The target's D82 is the residue to notice first: an acid in a neighborhood of aromatic rings (Y70, W85 and Y104), where a binder can pair charge with flat packing. The target is a DUF427 domain-containing protein from Actinomycetota. Beyond D82, the site takes in the loop stretch N36, L37 and P38, the N-terminal M1, and the loop residues N105 and N106.

Target sequence: MSNTIELKTHEGLVKVLIGAVVIAESESAIQLLEGNLPACFYFPPGDVSSDLLTASTAVTHCPYKGNARYWHVTVDGVTHEDIVWAYDSPILSVSPIAGYMSFYNNRVQVVGLSK

The starting binder is a 94-residue minibinder. Its K58 forms a salt bridge with the target's D82, its Y52 rests on L37 and P38, its E72 hydrogen-bonds to N36, and its A66 and P67 sit against the aromatic rings.

Starting binder, the first reference: SLPPMTEAELRAVFERVARELDFVMVSEEPLVAEGDGLRLRVERMDQQGVTYYEVWLKSAGAGPGAPQYASEELYDVAEFLVEEAEEQVRARRR

The predicted pose of the binder on its target:
Amino acid sequence: MSNTIELKTHEGLVKVLIGAVVIAESESAIQLLEGNLPACFYFPPGDVSSDLLTASTAVTHCPYKGNARYWHVTVDGVTHEDIVWAYDSPILSVSPIAGYMSFYNNRVQVVGLSK
Amino acid sequence: SLPPMTEAELRAVFERVARELDFVMVSEEPLVAEGDGLRLRVERMDQQGVTYYEVWLKSAGAGPGAPQYASEELYDVAEFLVEEAEEQVRARRR
Repeated sequence: MSNTIELKTHEGLVKVLIGAVVIAESESAIQLLEGNLPACFYFPPGDVSSDLLTASTAVTHCPYKGNARYWHVTVDGVTHEDIVWAYDSPILSVSPIAGYMSFYNNRVQVVGLSK
Repeated sequence: SLPPMTEAELRAVFERVARELDFVMVSEEPLVAEGDGLRLRVERMDQQGVTYYEVWLKSAGAGPGAPQYASEELYDVAEFLVEEAEEQVRARRR
């Protein structure tokens, strides 16, 4: 098993957008780094615009993080299916992301301000 | 050190997993197989100078959405596919 996961508290404001609509905004996002993969930002659920989210029936398993559940995001009448996920009971090594929401980078714009 | 796994070897693992699940191959690029209302997909990503692979095993009717797994290492992708196939077989016996 060669996966190395590093969690870093991000200093500064991170926003997630679809088009001009901000769907998440936080100064408390956690950056998850795994090898050279694009970084994923995990947001406290209180910093996500829950009005735009609809719970999905999808559930998946990752051996390195645990079971994920998903949401759809609807912006300007367009529904983007299963682009938000969270691990409610993650594996201990990544426990700080428990309940935090992350967004599929290929379907959103992430704007981060470095410290 | 172990010899690196090739994309041809990953393809062979994918096809074996599909057969074990009684899925039918639908596409070779990306790798897609379907059966039992499910879709198994592996897609190569090339972004910002990094090559990695995204894996989905979801309802065939679901939109593309976020992958459930991603890795730069073909061996880890192959291991994930085998583990998920075993879990699907176990679930059928319940």

Nobody has measured binding here; every structure, contact and effect below is the output of a structure prediction model.

### Variant 1: Y69→T and E72→K

In the binder's strand 5, Y69 lies against the target's Y64. In the loop that follows, E72 hydrogen-bonds to both the side chain and the backbone of N36 and also covers L37. The mutations put a small threonine at 69 and reverse the charge at 72.

Predicted affinity annotation (Y69→T, E72→K): a large decline from the reference, which stays as it was. The model no longer places either residue reliably, so there are no new contacts to read. Losing the acid that bonds to N36 is a plausible contributor, but the two mutations are not separated.

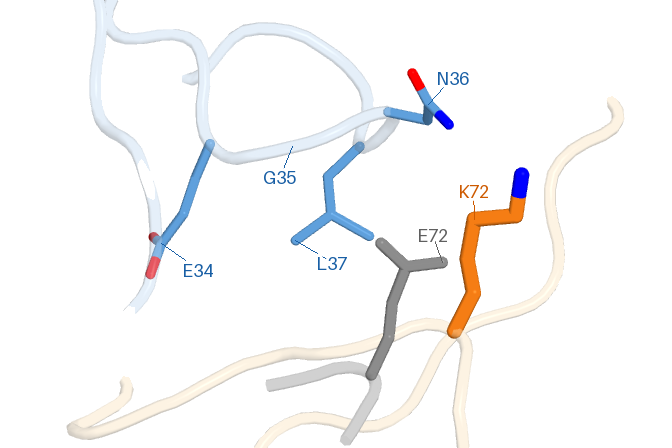
E72→K in the binder, with the old side chain gray, the new one orange and the target's E34, G35, N36 and L37 blue. Throughout, dashed lines are the polar contacts of just the one model drawn; some don't hold up in repeat predictions, and the text doesn't count them.

### Variant 2: W56→R and E72→D

W56, in strand 4, makes only slight contact with the target's Y104. E72 still has its bonds to N36. Here it keeps its charge but becomes shorter.

Should W56→R and E72→D be made together, recognition of the target is predicted to improve, and this variant becomes the reference. The binder shifts on the target. R56 now lies along Y104, while D72 only grazes N36 and L37. The binder's E43 gains hydrogen bonds to Y104 and N106, as E54 loses its bond to Y104. The new E43 contacts probably help offset those given up at 72.

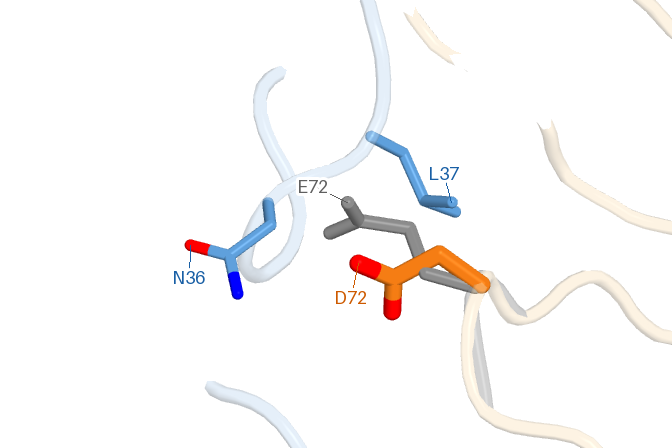
E72→D near the target's N36 and L37, with the old binder laid onto the new pose.

### Variant 3: Q47→R and A62→R

Q47, in strand 3, rests on the target's P38 and N105. A62, in a loop, has only marginal contact with D82. Both mutations introduce a long, positively charged side chain.

Flagging Q47→R with A62→R: probably tighter than the reference, by prediction, and carried forward. R47 keeps its packing and adds a side-chain hydrogen bond to the backbone of A39. R62 forms a salt bridge with D82 and a hydrogen bond to S56. Positive charge near an acid is the likely gain at 62, though the pair was tested only together.

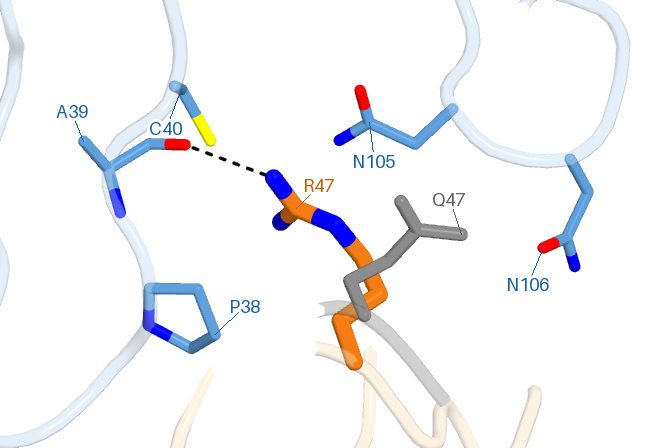
Q47→R beside the target's P38, A39, C40, N105 and N106.

### Variant 4: E43→D and E79→R

E43 hydrogen-bonds to the target's Y104 and N106. E79, in helix 2, sits against M1. The first mutation shortens an acid; the second swaps an acid for a base.

When E43→D and E79→R are applied, contact with the target should weaken greatly, so the reference is kept. D43 has only a trace of contact with Y104, whereas R79 still covers M1. The binder's R41 also loses its hydrogen bond to Y104. Aspartate is probably too short to replace glutamate at 43.

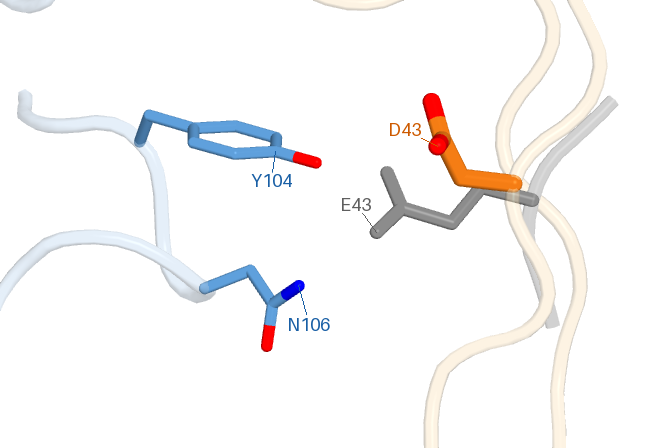
E43→D near the target's Y104 and N106.

### Variant 5: K58→L and D72→V

K58 forms the salt bridge with the target's D82 and also lies against T60 and Y70. D72 rests on L37. Both mutations replace a charged side chain with a greasy one.

According to the prediction, K58→L with D72→V makes the binder worse at holding the target; the reference stands. L58 keeps only T60, and V72 moves its contact to N36. Leucine cannot pair with D82, which likely accounts for part of the loss.

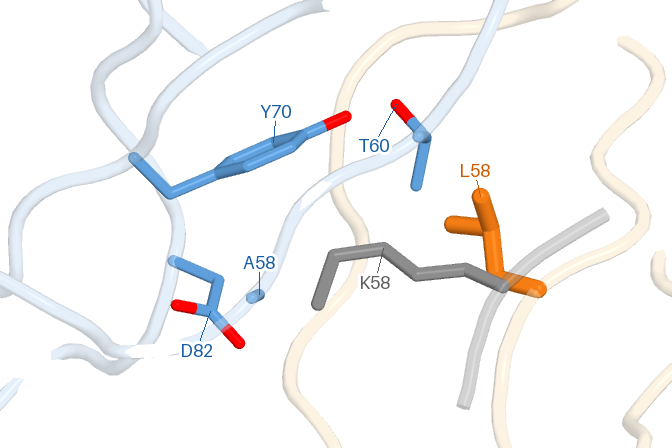
K58→L among the target's A58, T60, Y70 and D82.

### Variant 6: M45→L and P64→V

M45, in strand 3, packs against the target's N106. P64, in a loop, nestles against I83 and Y104. Both mutations exchange one greasy side chain for another.

Predicted affinity annotation (M45→L, P64→V): a large decline from the reference, which is retained. Neither new residue is placed with confidence, and the contacts do not explain why such mild swaps should cost so much.

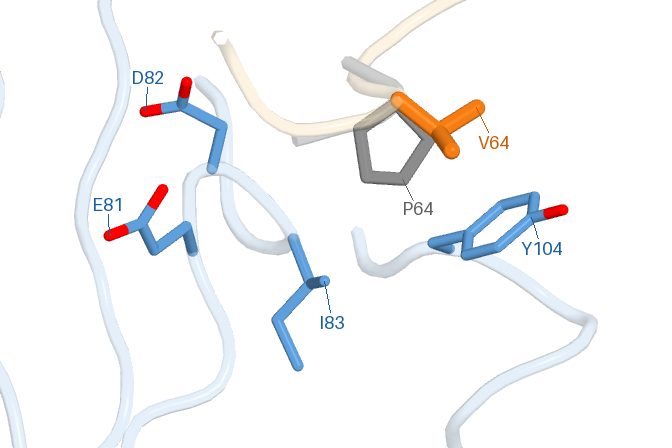
P64→V by the target's E81, D82, I83 and Y104.

### Variant 7: R62→A and E79→K

R62 holds the target's D82 through a salt bridge and S56 through a hydrogen bond. E79 lies against M1. Alanine removes the first side chain's reach, and lysine reverses the charge of the second.

Should R62→A and E79→K be made, recognition of the target is predicted to deteriorate sharply, and the reference does not change. A62 is left with a faint touch on D82, and K79 has no lasting contact. Losing the arginine's charge and length is the likelier cause.

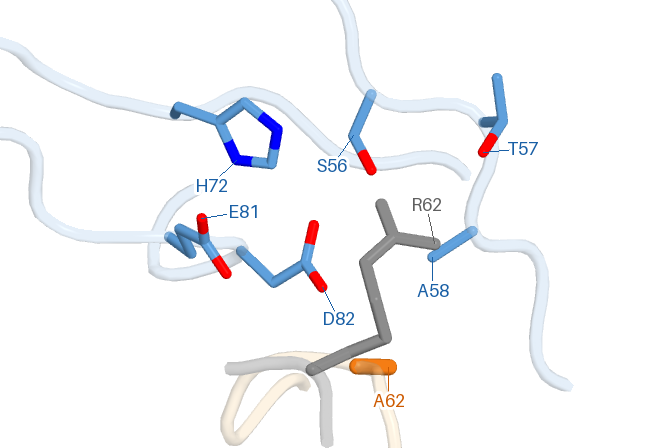
R62→A near the target's S56, T57, A58, H72, E81 and D82.

### Variant 8: S59→E and Y75→R

Neither S59, in strand 4, nor Y75, in helix 2, has a steady contact with the target. The mutations add one negative and one positive charge.

Flagging S59→E with Y75→R: probably tighter than the reference, by prediction, and adopted as the new one. Both new residues still stand clear of the target. The binder's R62 gains a hydrogen bond to T57, but the contacts do not show how either mutation would bring that about.

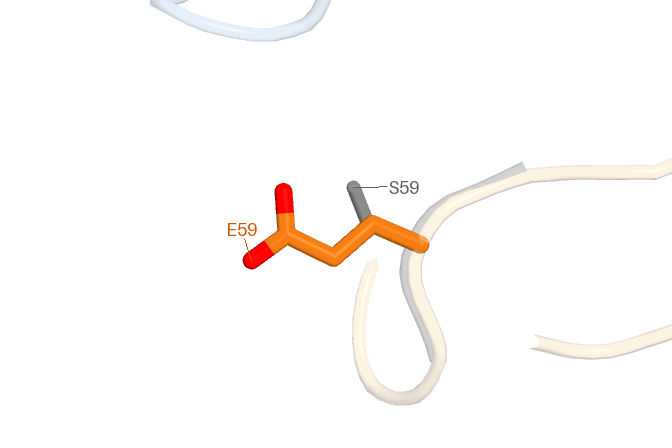
S59→E on the binder, with no target residue close enough to be drawn.

### Variant 9: R62→Y and Y69→R

R62 now hydrogen-bonds to the target's T57. The side chain of Y69 hydrogen-bonds to the backbone of M1. The mutations put an aromatic ring at 62 and a positive charge at 69.

When R62→Y and Y69→R are applied, contact with the target should weaken, so the reference is unchanged. Y62 merely brushes E81 and D82. R69 forms a salt bridge with E34 and lies against Y64, and the binder's Q68 picks up C62. The new salt bridge apparently does not repay the hydrogen bonds lost.

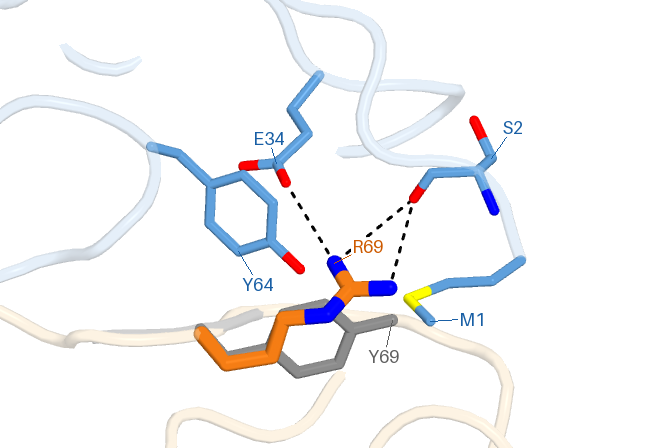
Y69→R near the target's M1, S2, E34 and Y64.

### Variant 10: R47→P and D76→A

R47 rests on the target's P38 and N105 and bonds to the backbone of A39. D76, in helix 2, has a slight contact with M1. Both replacements are smaller and uncharged.

According to the prediction, R47→P with D76→A makes the binder worse at holding the target, and the reference remains. P47 keeps a marginal contact with P38, and A76 has none that lasts. Proline's short side chain cannot reproduce arginine's contacts, a probable part of the loss.

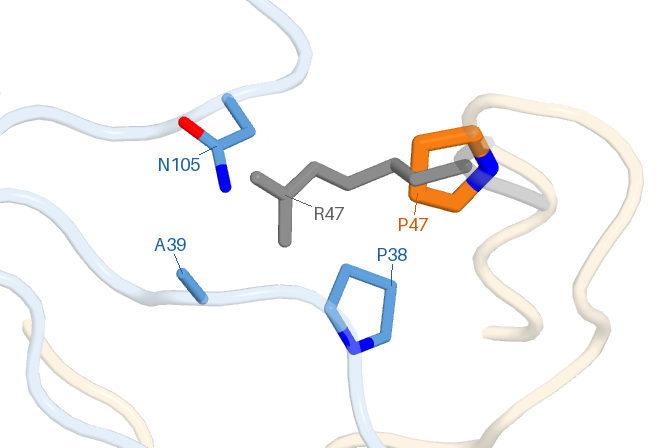
R47→P beside the target's P38, A39 and N105.

### Variant 11: Y69→R and S71→F

Y69 again starts with its side-chain hydrogen bond to the backbone of the target's M1. S71, near the end of strand 5, lightly touches N3 and L37. Arginine returns at 69, this time with a bulky ring at 71.

Predicted affinity annotation (Y69→R, S71→F): a decline from the reference, which is kept. R69 pairs with E34 and hydrogen-bonds to Y64, and Q68 gains a side-chain bond to the backbone of H61. F71 has only a light contact with L37. The extra bonds do not explain the decline; losing the tyrosine's bond to M1 may contribute.

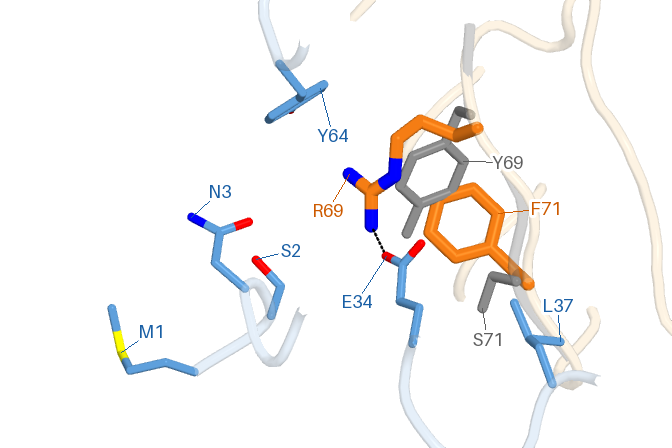
Y69→R and S71→F near the target's M1, S2, N3, E34, L37 and Y64.

### Variant 12: E86→L and Q88→E

E86 and Q88, late in helix 2, have no steady contact with the target. One mutation removes a negative charge and the other adds one.

Should E86→L and Q88→E be made, recognition of the target is predicted to improve, and the variant becomes the reference. L86 remains out of contact, and E88 only skims H61. So small a change in contacts does not explain the gain.

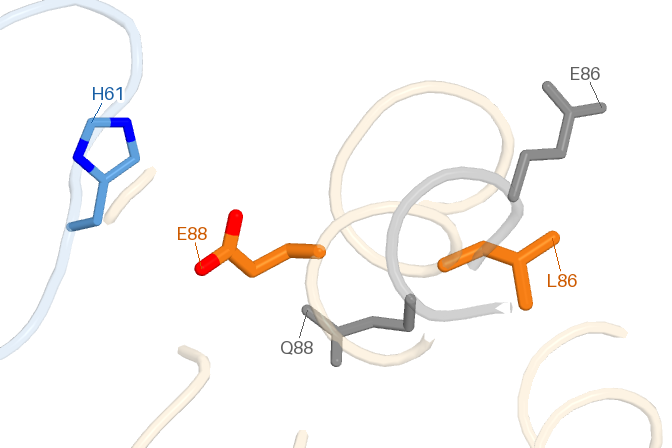
E86→L and Q88→E, with the target's H61.

### Variant 13: E43→D and Y52→V

E43 hydrogen-bonds to the target's Y104 and N106. Y52, in strand 4, spreads over L37 and P38. Both mutations shrink the side chain, and the second also removes a ring.

Flagging E43→D with Y52→V: probably far looser than the reference, by prediction, so the reference holds. Neither residue can be placed reliably. Valine offers much less surface to L37 and P38, a likely contributor alongside the shortened acid.

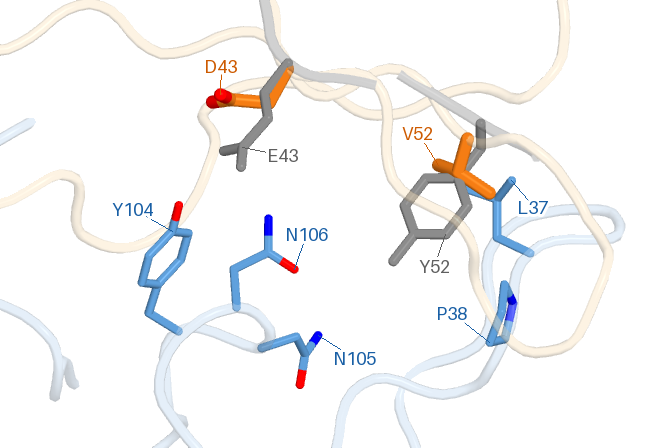
E43→D and Y52→V laid onto the earlier design's pose, near the target's L37, P38, Y104, N105 and N106.

### Variant 14: R47→M and E83→D

R47 lies against the target's P38 and N105. E83, in helix 2, makes slight contact with M1. Methionine keeps much of the length at 47 but not the charge.

When R47→M and E83→D are applied, contact with the target should weaken, and the reference stays. M47 rests on the same two residues, while D83 has no steady contact. The binder's F80 loses its packing on P63 and Y64, which may matter more than anything visible at 47.

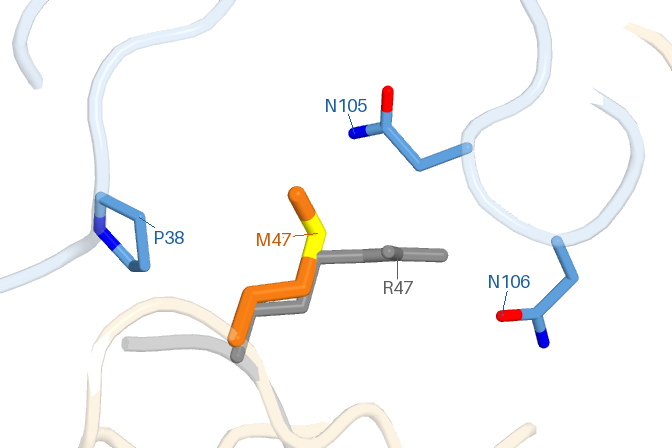
R47→M beside the target's P38, N105 and N106.

### Variant 15: M45→E and L57→Q

M45 packs against the target's N106, and L57, in strand 4, just reaches T60. Both greasy side chains become polar, one of them charged.

According to the prediction, M45→E with L57→Q makes the binder much worse at holding the target; the reference is retained. Neither replacement settles into a reliable position. These positions probably favor greasy side chains, though the pair does not show which mutation costs more.

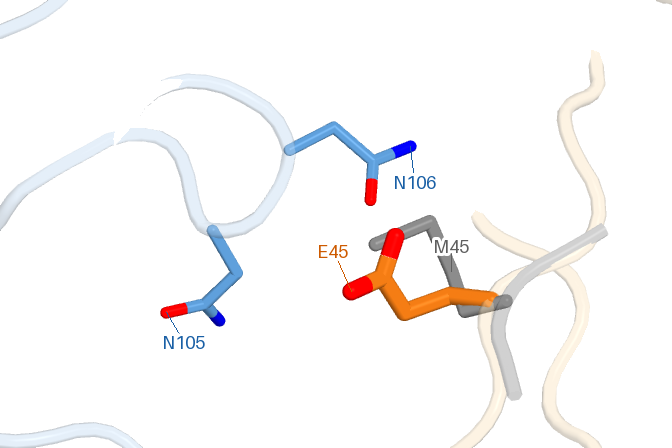
M45→E laid onto the earlier design's pose, near the target's N105 and N106.

### Variant 16: R62→Q and G63→S

R62 hydrogen-bonds to the target's T57 and covers A58. Its neighbor G63 lightly touches E81 and D82. Glutamine is shorter and uncharged; serine adds a side chain where glycine has none.

Predicted affinity annotation (R62→Q, G63→S): a large decline from the reference, which does not change. Q62 has only faint contact with A58 and D82, while S63 presses on E81. Nearby, P64 loses I83, and G65 loses its backbone-to-backbone hydrogen bond with D82. The loop probably tolerates these changes in size poorly.

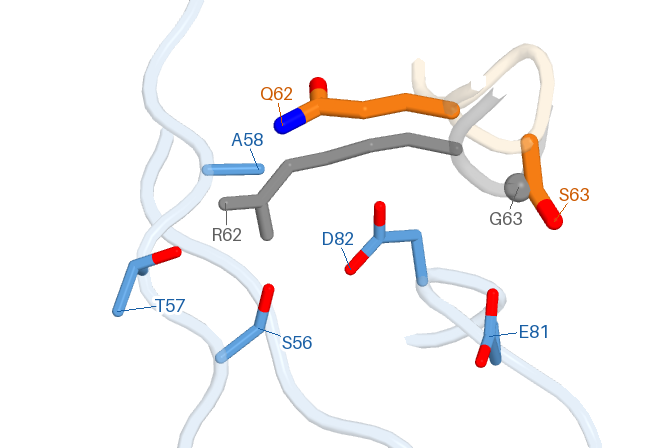
R62→Q and G63→S near the target's S56, T57, A58, E81 and D82.

### Variant 17: A66→P and E84→D

A66 uses its backbone to hydrogen-bond to the target's Y70 and also sits against Y70 and W85. E84, in helix 2, has slight contacts with M1 and P63.

Should A66→P and E84→D be made, recognition of the target is predicted to deteriorate sharply, and the reference stands. P66 still covers both rings but loses the backbone bond, and D84 has no steady contact. The binder's K58 trades its salt bridge with D82 for a hydrogen bond to Y70. Losing that charge pairing likely contributes.

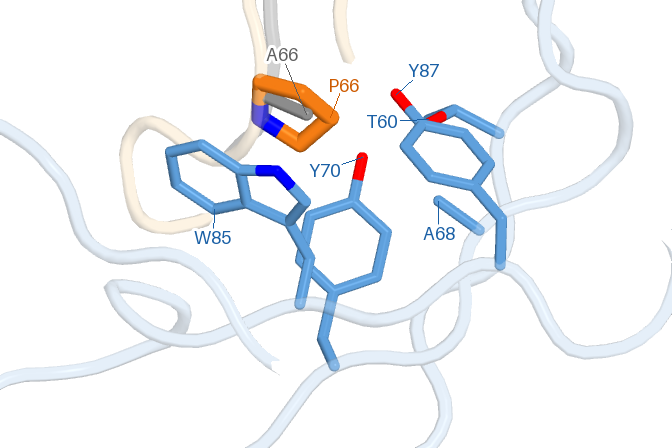
A66→P among the target's T60, A68, Y70, W85 and Y87.

### Variant 18: R56→N and Q68→N

R56 lies along the target's Y104. Q68, in strand 5, has light contacts from T60 through Y64. Both mutations bring in the short, polar asparagine.

Flagging R56→N with Q68→N: probably far looser than the reference, by prediction, so the reference is kept. N56 no longer reaches the target, though N68 gains a side-chain hydrogen bond to the backbone of H61. P64 and G65 also lose their contacts with I83 and D82. Asparagine is probably too short to cover Y104.

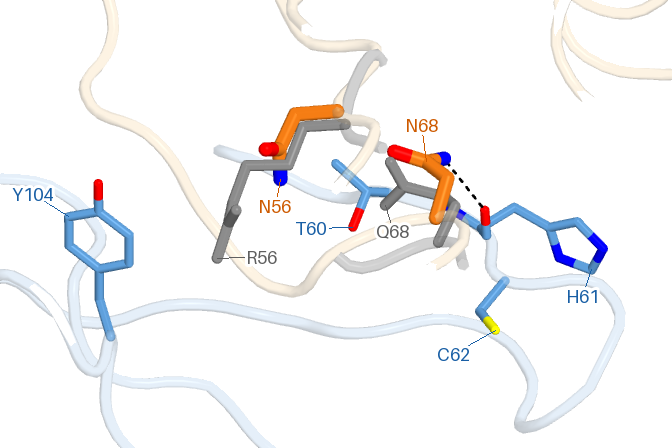
R56→N and Q68→N near the target's T60, H61, C62 and Y104.

### The final design

The best design is the reference set by variant 12. It is predicted to be far better than the starting binder and carries W56→R, E72→D, Q47→R, A62→R, S59→E, Y75→R, E86→L and Q88→E.

Final binder: SLPPMTEAELRAVFERVARELDFVMVSEEPLVAEGDGLRLRVERMDRQGVTYYEVRLKEAGRGPGAPQYASDELRDVAEFLVEEALEEVRARRR

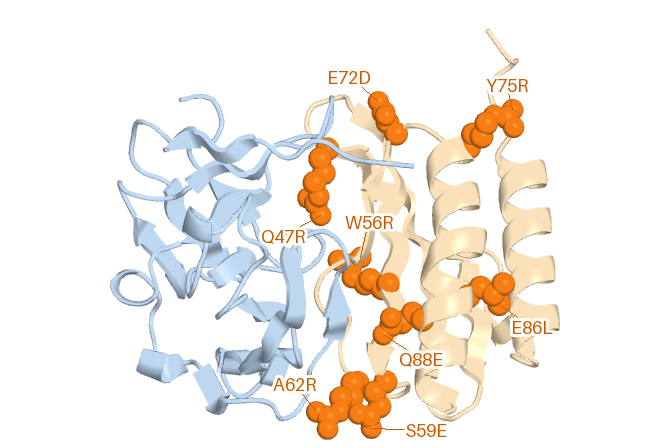
The whole final complex, with the target pale blue, the binder pale orange and the side chains that differ from the start shown as orange spheres.

### What this target wants from a binder

The predictions favor positive charge around the target's D82. K58 supplies the salt bridge in the final design, and arginine at 62 outperforms alanine, tyrosine and glutamine, though each was tested with a second mutation. Arginine is also favored at 47, over proline and methionine, and at 56, where it covers Y104.

Glutamate suits 43, where it reaches Y104 and N106; aspartate fared far worse both times, always with a partner. At 72 the acids do better than lysine or valine, again in paired tests.

Greasy or aromatic surface is favored at 45, 52 and 64, facing N106, L37 with P38, and I83 with Y104. Tyrosine at 69 is the safer choice, since threonine and arginine both came with declines. The loop from 63 to 66 is best left alone: keep glycine at 63 and the small alanine at 66.

Avoid shortening the side chains that reach the target, or removing the charge at 58 or 62. Positions away from the interface are still worth exploring, because two pairs there brought predicted gains that the contacts do not explain.